Engineer: The target is a response regulator from Bacteroidota, possibly a single domain of it. The site spans helices and their adjoining loops, and the binder is a nanobody.

Target sequence: MKQILVVDDEKLVREGIQEALADEGYAVYTASNGNEAIKALQVFVPDVIITDIIMPEADGIEVLLHAKKLQPKPRIIAISGGGRISANDHLATARKLGADVILTKPFSIETLLEAIEKQ

Starting nanobody: QVQLVESGGGSVQPGESLRLSCQASGRDFSDYEMAWYRQAPGKQRELVARIGSLGRIKYGDSAWGRFTISRDNTRNTVYLQMTSLNVEDTAVYYCNGKRTQLGRGLETYNYWGRGTQVTVSS

Predicted structure:
């Protein structure tokens, strides 16, 4: 059973992803900010990290930097808030920092499941 | 703005088979979790089977071992192959399409077909 860490500061999004992925049979852990995520990563290495890269206190990039150094390296899915803002700079940065997949909101849960399972 | 149209229902005798089809209209069929539900007279609607776009399948208790769900994303169609039918399978069968989308929060779009009658009688 794959273990997934979901990092997002917005409670409804975080809990919604957790519920949707738990329904699919994943073991889902959550963190509400980057510091909480990094502390969790000190005690376990998930198979997949799903993290919003645009969070207050600039935490998303730091989660990426920390996760990139883990052994074995988890699959890293970066989420951008998207919309009309210039998210392209954040996406390029996330990919350079080791994100395996970048998803721009809005996206379907089916798209997220594909990102989790396919290379 | 998805429309779902079921077909393949009808009357059969116990032990026979039927194949139900559900044609979806609209865009982004591959983003939908598709499902078959059924409702017998006097009972609540119950899950028969569901299938995600990656082929993850979950069967309801009533379908165990007798029914097979499948999908063809190129034809926007989901199927239910029913075998070894018995009288308890008599129901209206509904196609369901669900898309859950993450934007500012989770949004769930849920669409239902009109249903197709399956009657199993000797």
């Amino acid at each position: 059973m794959k273990q997934i860490l979901v990092v997002d500061d917005e409670k409804l999004v975080r809990e919604g992803i957790q519920e949707a992925l738990a329904d699919e049979g994943y073991a889902v852990y959550t963190a509400s900010n980057g510091n909480e995520a990094i502390k969790a990563l000190q005690v376990f290495v998930p198979d997949v990290i799903i993290t919003d890269i645009i969070m207050p206190e600039a935490d998303g990039i730091e989660v990426l930097l920390h996760a990139k150094k883990l052994q074995p390296k988890p699959r890293i899915i970066a989420i951008s808030g998207g919309g009309r803002i210039s998210a392209n700079d954040h996406l390029a940065t996330a990919r350079k920092l080791g994100a395996d997949v970048i998803l721009t909101k809005p996206f379907s849960i089916e798209t997220l499941l594909e990102a989790i399972e396919k290379q | 703005q998805v429309q779902l149209v079921e077909s393949g229902g009808g009357s059969v005798q116990p032990g026979e088979s039927l194949r139900l089809s559900c044609q979806a209209s609209g865009r982004d069929f591959s983003d939908y979790e598709m499902a078959w539900y059924r409702q017998a007279p006097g009972k609540q609607r119950e899950l028969v089977a569901r299938i995600g776009s990656l082929g993850r399948i979950k069967y309801g208790d009533s379908a165990w071992g007798r029914f097979t769900i499948s999908r063809d994303n190129t034809r926007n169609t989901v199927y239910l192959q029913m075998t070894s039918l018995n009288v308890e399978d008599t129901a209206v069968y509904y196609c369901n399409g669900k898309r859950t989308q993450l934007g500012r929060g989770l949004e769930t779009y849920n669409y239902w077909g009109r249903g197709t009658q399956v009657t199993v009688s000797s």

Analyst: All structures and outcomes here are computed predictions, untested by experiment. Numbering is sequential along each chain. Substitutions are always in the nanobody, and the residues they contact are the target's.

Engineer: What does E33->A do in CDR1?

Analyst: E33 sits near the like charges of target E24 and E110. The substitution is predicted to be strongly deleterious. No reliable pose emerges, so contacts cannot explain why removing an apparent repulsion hurts.

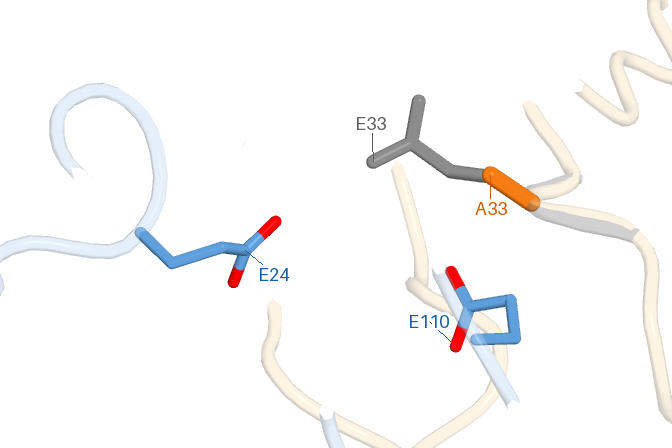
E33->A laid onto the earlier pose near target E24 and E110, with the old side chain gray, the new one orange and target residues blue. Here and below, any dashes link polar atoms that lie close in one sampled model; the text goes by what most predictions agree on, which may be fewer bonds.

Engineer: And S53->T in CDR2?

Analyst: S53 rests against target E110, with backbone and side-chain hydrogen bonds. Threonine is expected to hurt. The pose becomes uncertain; perhaps the extra methyl fits poorly.

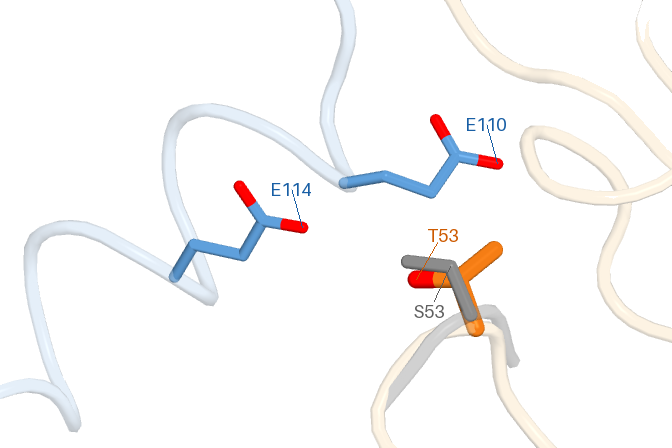
S53->T with target E110 and E114.

Engineer: What about L102->I + L106->V in CDR3?

Analyst: L102 lies against target V13, I17, K105 and F107, with a backbone hydrogen bond to F107; L106 touches G16. This variant is expected to be a much stronger binder and becomes the working design. I102 keeps the backbone bond and contacts I17, F107 and I109, while V106 covers V13 and G16. Beta-branched side chains may fit this hydrophobic patch better, though neither earns the credit alone.

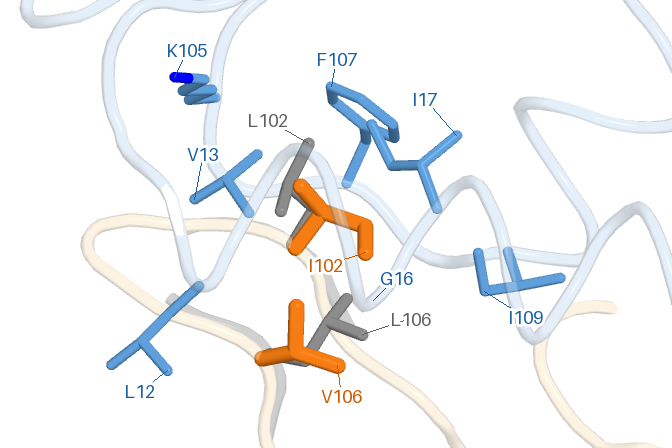
L102->I + L106->V with target V13, G16, I17, F107 and I109.

Engineer: How does D31->H fare?

Analyst: D31, in CDR1, touches and hydrogen-bonds to target S108. Histidine is predicted to be deleterious. It bonds to S108 and T111, but nanobody R56 loses its salt bridge to target E117 and its packing against Y26, which may outweigh the gain.

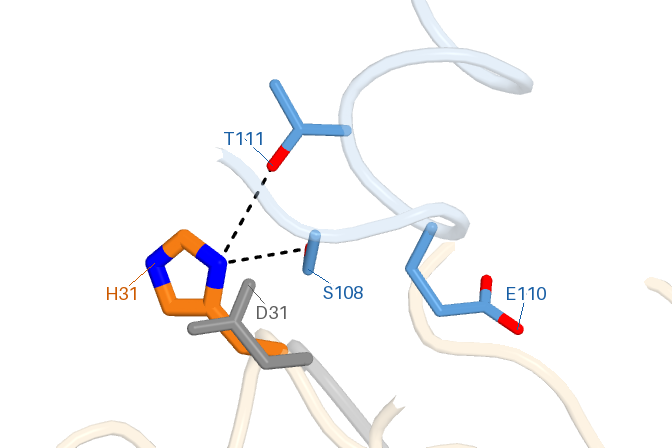
D31->H with target S108, E110 and T111.

Engineer: And R104->K?

Analyst: This CDR3 arginine only grazes target E10 and V13. The substitution is predicted to be neutral and is not kept. Lysine grazes the same residues, suggesting a peripheral position, although nanobody R56 stops packing against target Y26.

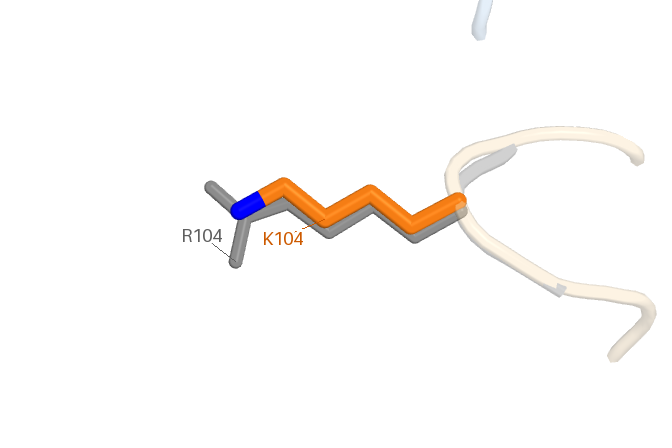
R104->K, with no target residue close enough to draw.

Engineer: What happens with S53->T + Q101->L?

Analyst: S53 bonds to target E110, and Q101 in CDR3 leans on P106. Together they are expected to hurt greatly. T53 touches E110 without hydrogen bonds, L101 moves to S108, and nanobody D31 and R56 lose some packing. The missing bonds may matter, but the effects are entangled.

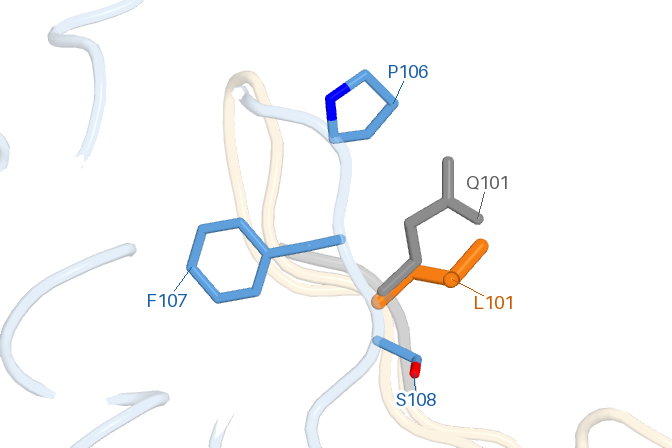
Q101->L with target P106, F107 and S108.

Engineer: What about S30->K + R56->M + I102->W?

Analyst: S30, in CDR1, brushes target E110. R56, in CDR2, forms salt bridges with E24 and E117 and hydrogen bonds with Y26 and the E24 backbone. I102 occupies the hydrophobic patch. A much weaker binder is expected, with no dependable pose. Losing arginine's polar network or adding tryptophan's bulk could each contribute.

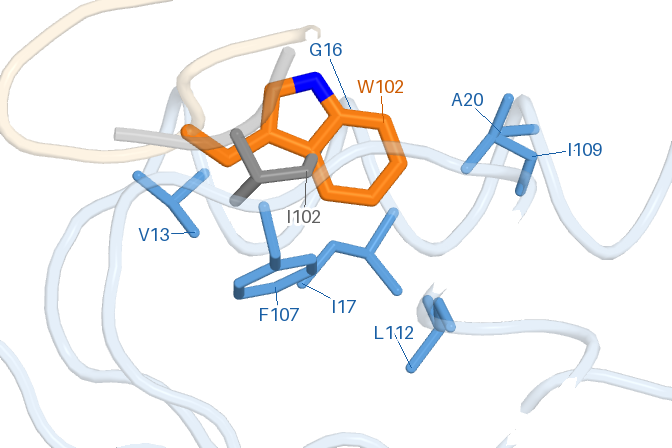
I102->W with target V13, I17, F107 and I109.

Engineer: And E33->Y + G103->D?

Analyst: E33 faces target E24 and E110, while G103 in CDR3 skims V13, K105 and P106. The pair is predicted to be strongly deleterious. Y33 touches both glutamates and bonds to E24, and D103 meets P106, but nanobody R56 loses its hold on target Y26. The new contacts may come at the expense of a better one.

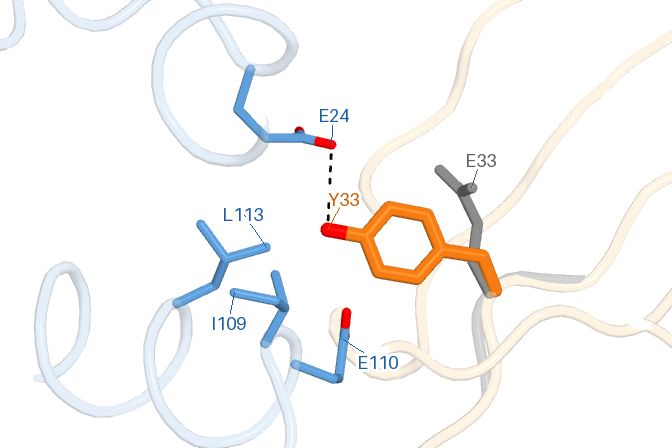
E33->Y with target E24, I109, E110 and L113.

Engineer: How about Y32->R + Q101->Y + I102->Y?

Analyst: Y32, in CDR1, grazes target E110; Q101 touches P106; I102 contacts I17, F107 and I109. This combination is expected to hurt badly. R32 still grazes E110, Y101 shifts to S108, and Y102 adds V13 and G16. Nanobody D31 loses target S108, possibly displaced by Y101, so wider contact need not mean better fit.

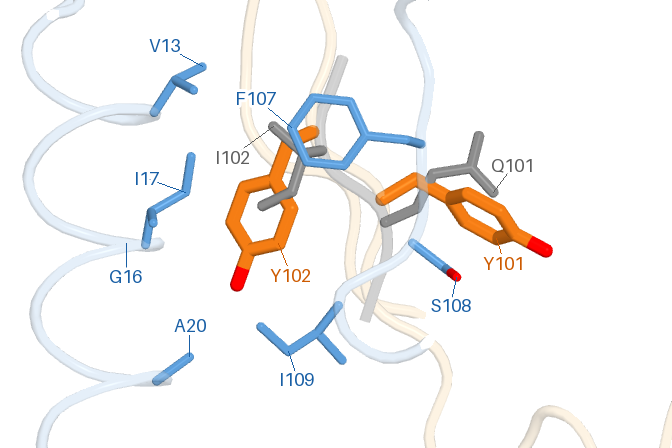
I102->Y + Q101->Y with target V13, G16, I17, F107, S108 and I109.

Engineer: What does K58->R + V106->H do?

Analyst: K58, in CDR2, bonds to the backbone of target D23, and V106 covers V13 and G16. The variant is expected to be a much weaker binder. R58 has no stable contact, while H106 keeps G16 but trades V13 for a bond to the L12 backbone. Either loss could be responsible.

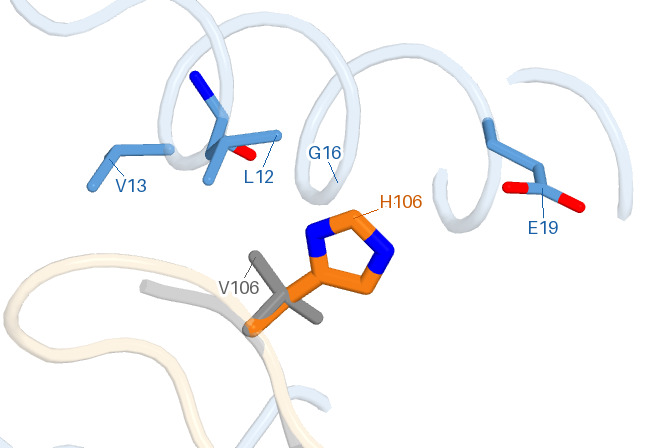
V106->H with target L12, V13, G16 and E19.

Engineer: And Y32->V + L54->D?

Analyst: Y32 brushes target E110, and L54 in CDR2 rests on L113 and E114. The pair is predicted to be strongly deleterious, leaving no trustworthy pose. Aspartate plausibly sacrifices hydrophobic contact and repels E114, though V32 may contribute.

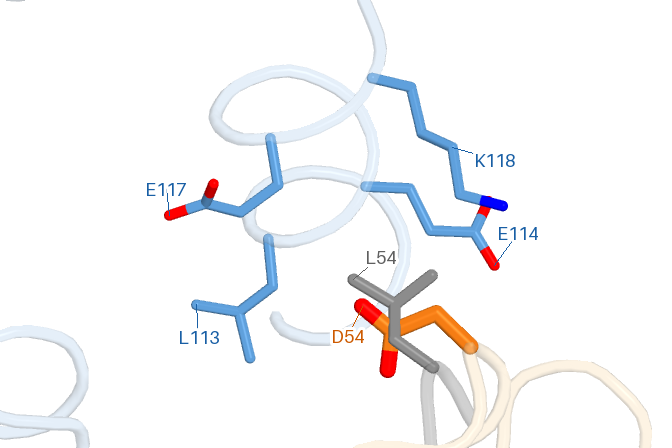
L54->D with target L113, E114, E117 and K118.

Engineer: What about Y32->F alone?

Analyst: Y32 has just that faint contact with target E110. Removing its hydroxyl is expected to hurt. F32 makes no lasting contact, nanobody D31 loses target S108, and nanobody R56 loses its bond to Y26. The hydroxyl may help position the binding loops.

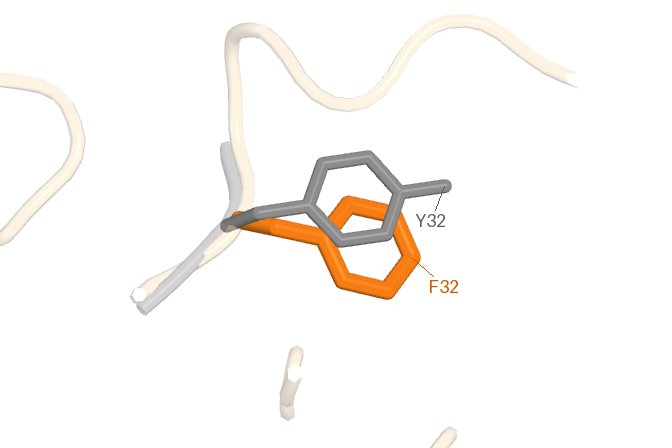
Y32->F, with no target residue close enough to draw.

Engineer: And G103->N + G105->L?

Analyst: Both CDR3 glycines skim target V13, and G103 also skims K105 and P106. The variant is predicted to be neutral, so the working design stays. N103 settles against P106, L105 hardly reaches V13, and nanobody R56 loses its Y26 packing. This stretch apparently has room for larger side chains.

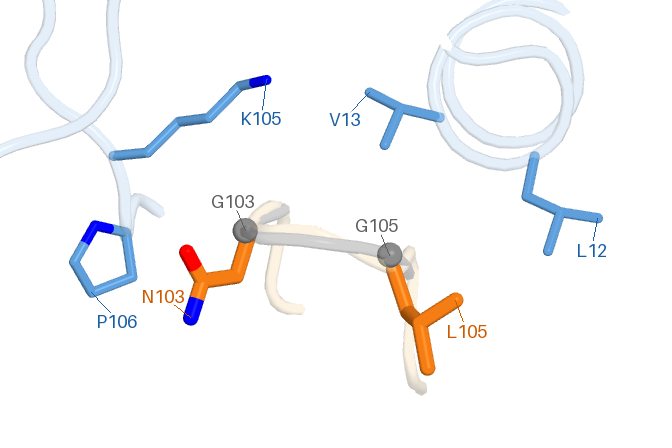
G103->N + G105->L with target L12, V13, K105 and P106.

Engineer: How does E33->K + Q101->L + T108->R fare?

Analyst: E33 sits near target E24 and E110, Q101 touches P106, and nanobody T108 in CDR3 has no stable partner. The trio is predicted to be beneficial and joins the working design. K33 forms salt bridges with both glutamates, L101 rests on target S108, and R108 pairs with E19. Nanobody R50 also gains a salt bridge to D23. Charge complementarity is the likely reason, though no substitution is isolated.

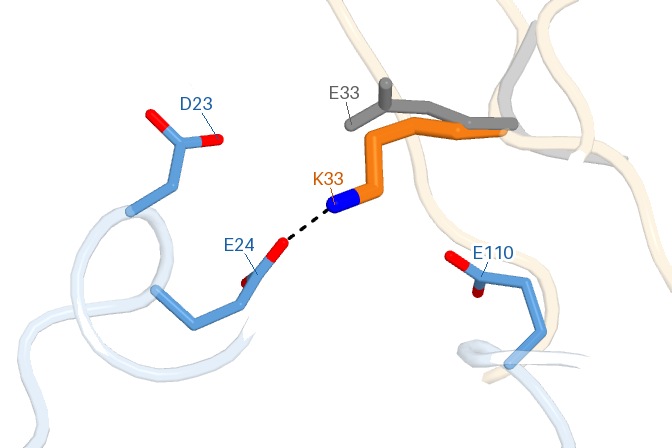
E33->K with target D23, E24 and E110.

Engineer: What does S53->T do in this background?

Analyst: S53 still touches and hydrogen-bonds to target E110. Threonine is again predicted to be deleterious. It keeps those interactions, so the contacts do not explain the result.

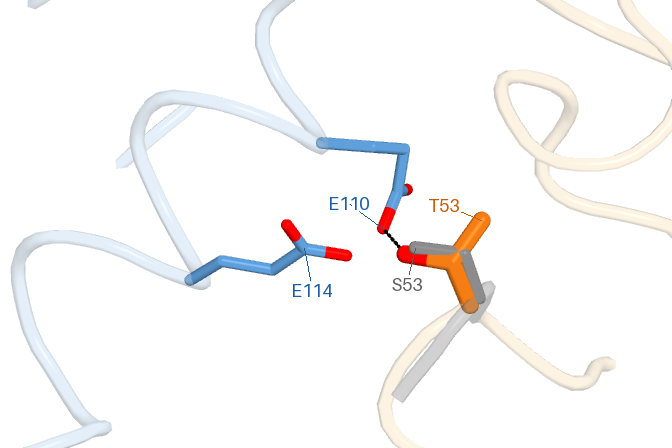
S53->T beside target E110 and E114.

Engineer: And R99->L?

Analyst: R99, in CDR3, has no consistent target contact. Leucine is expected to help and is kept. L99 only brushes target S108, but nanobody D31 gains a hydrogen bond to T111 and nanobody L54 reaches E117. The benefit may be indirect, through how the loops settle.

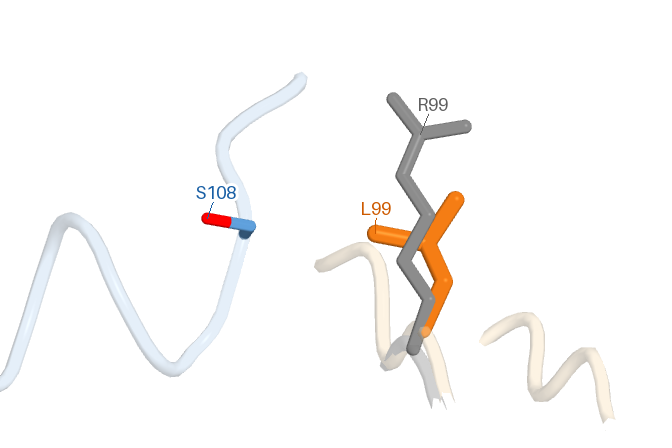
R99->L with target S108.

Engineer: Which design is best overall?

Analyst: The one carrying E33->K + R99->L + Q101->L + L102->I + L106->V + T108->R. Its interface is confidently modelled, and it is expected to be a much stronger binder than the start.

Final sequence: QVQLVESGGGSVQPGESLRLSCQASGRDFSDYKMAWYRQAPGKQRELVARIGSLGRIKYGDSAWGRFTISRDNTRNTVYLQMTSLNVEDTAVYYCNGKLTLIGRGVERYNYWGRGTQVTVSS

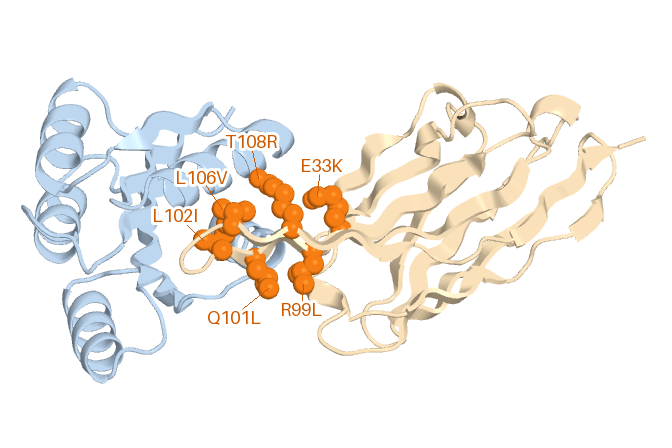
The final complex, with the target pale blue, the nanobody pale orange and side chains that differ from the start as orange spheres.

Engineer: What does this target want from a binder?

Analyst: The predictions favor compact hydrophobic side chains at nanobody positions 102 and 106, facing the patch around target V13, I17 and F107, with backbone bonds from nanobody T100 and I102 to target I109 and F107. Against the surrounding acidic residues they favor positive charge: nanobody K33, R56, K58 and R108. They also favor keeping nanobody D31 and S53 for hydrogen bonds, L54 for packing and Y32 as a likely support, with leucine over arginine at 99.

They disfavor alanine at nanobody position 33, histidine at 31, phenylalanine at 32 and threonine at 53. Large aromatics at 102, aspartate at 54 and replacing R56 or K58 also look risky, though that evidence comes only from combined substitutions.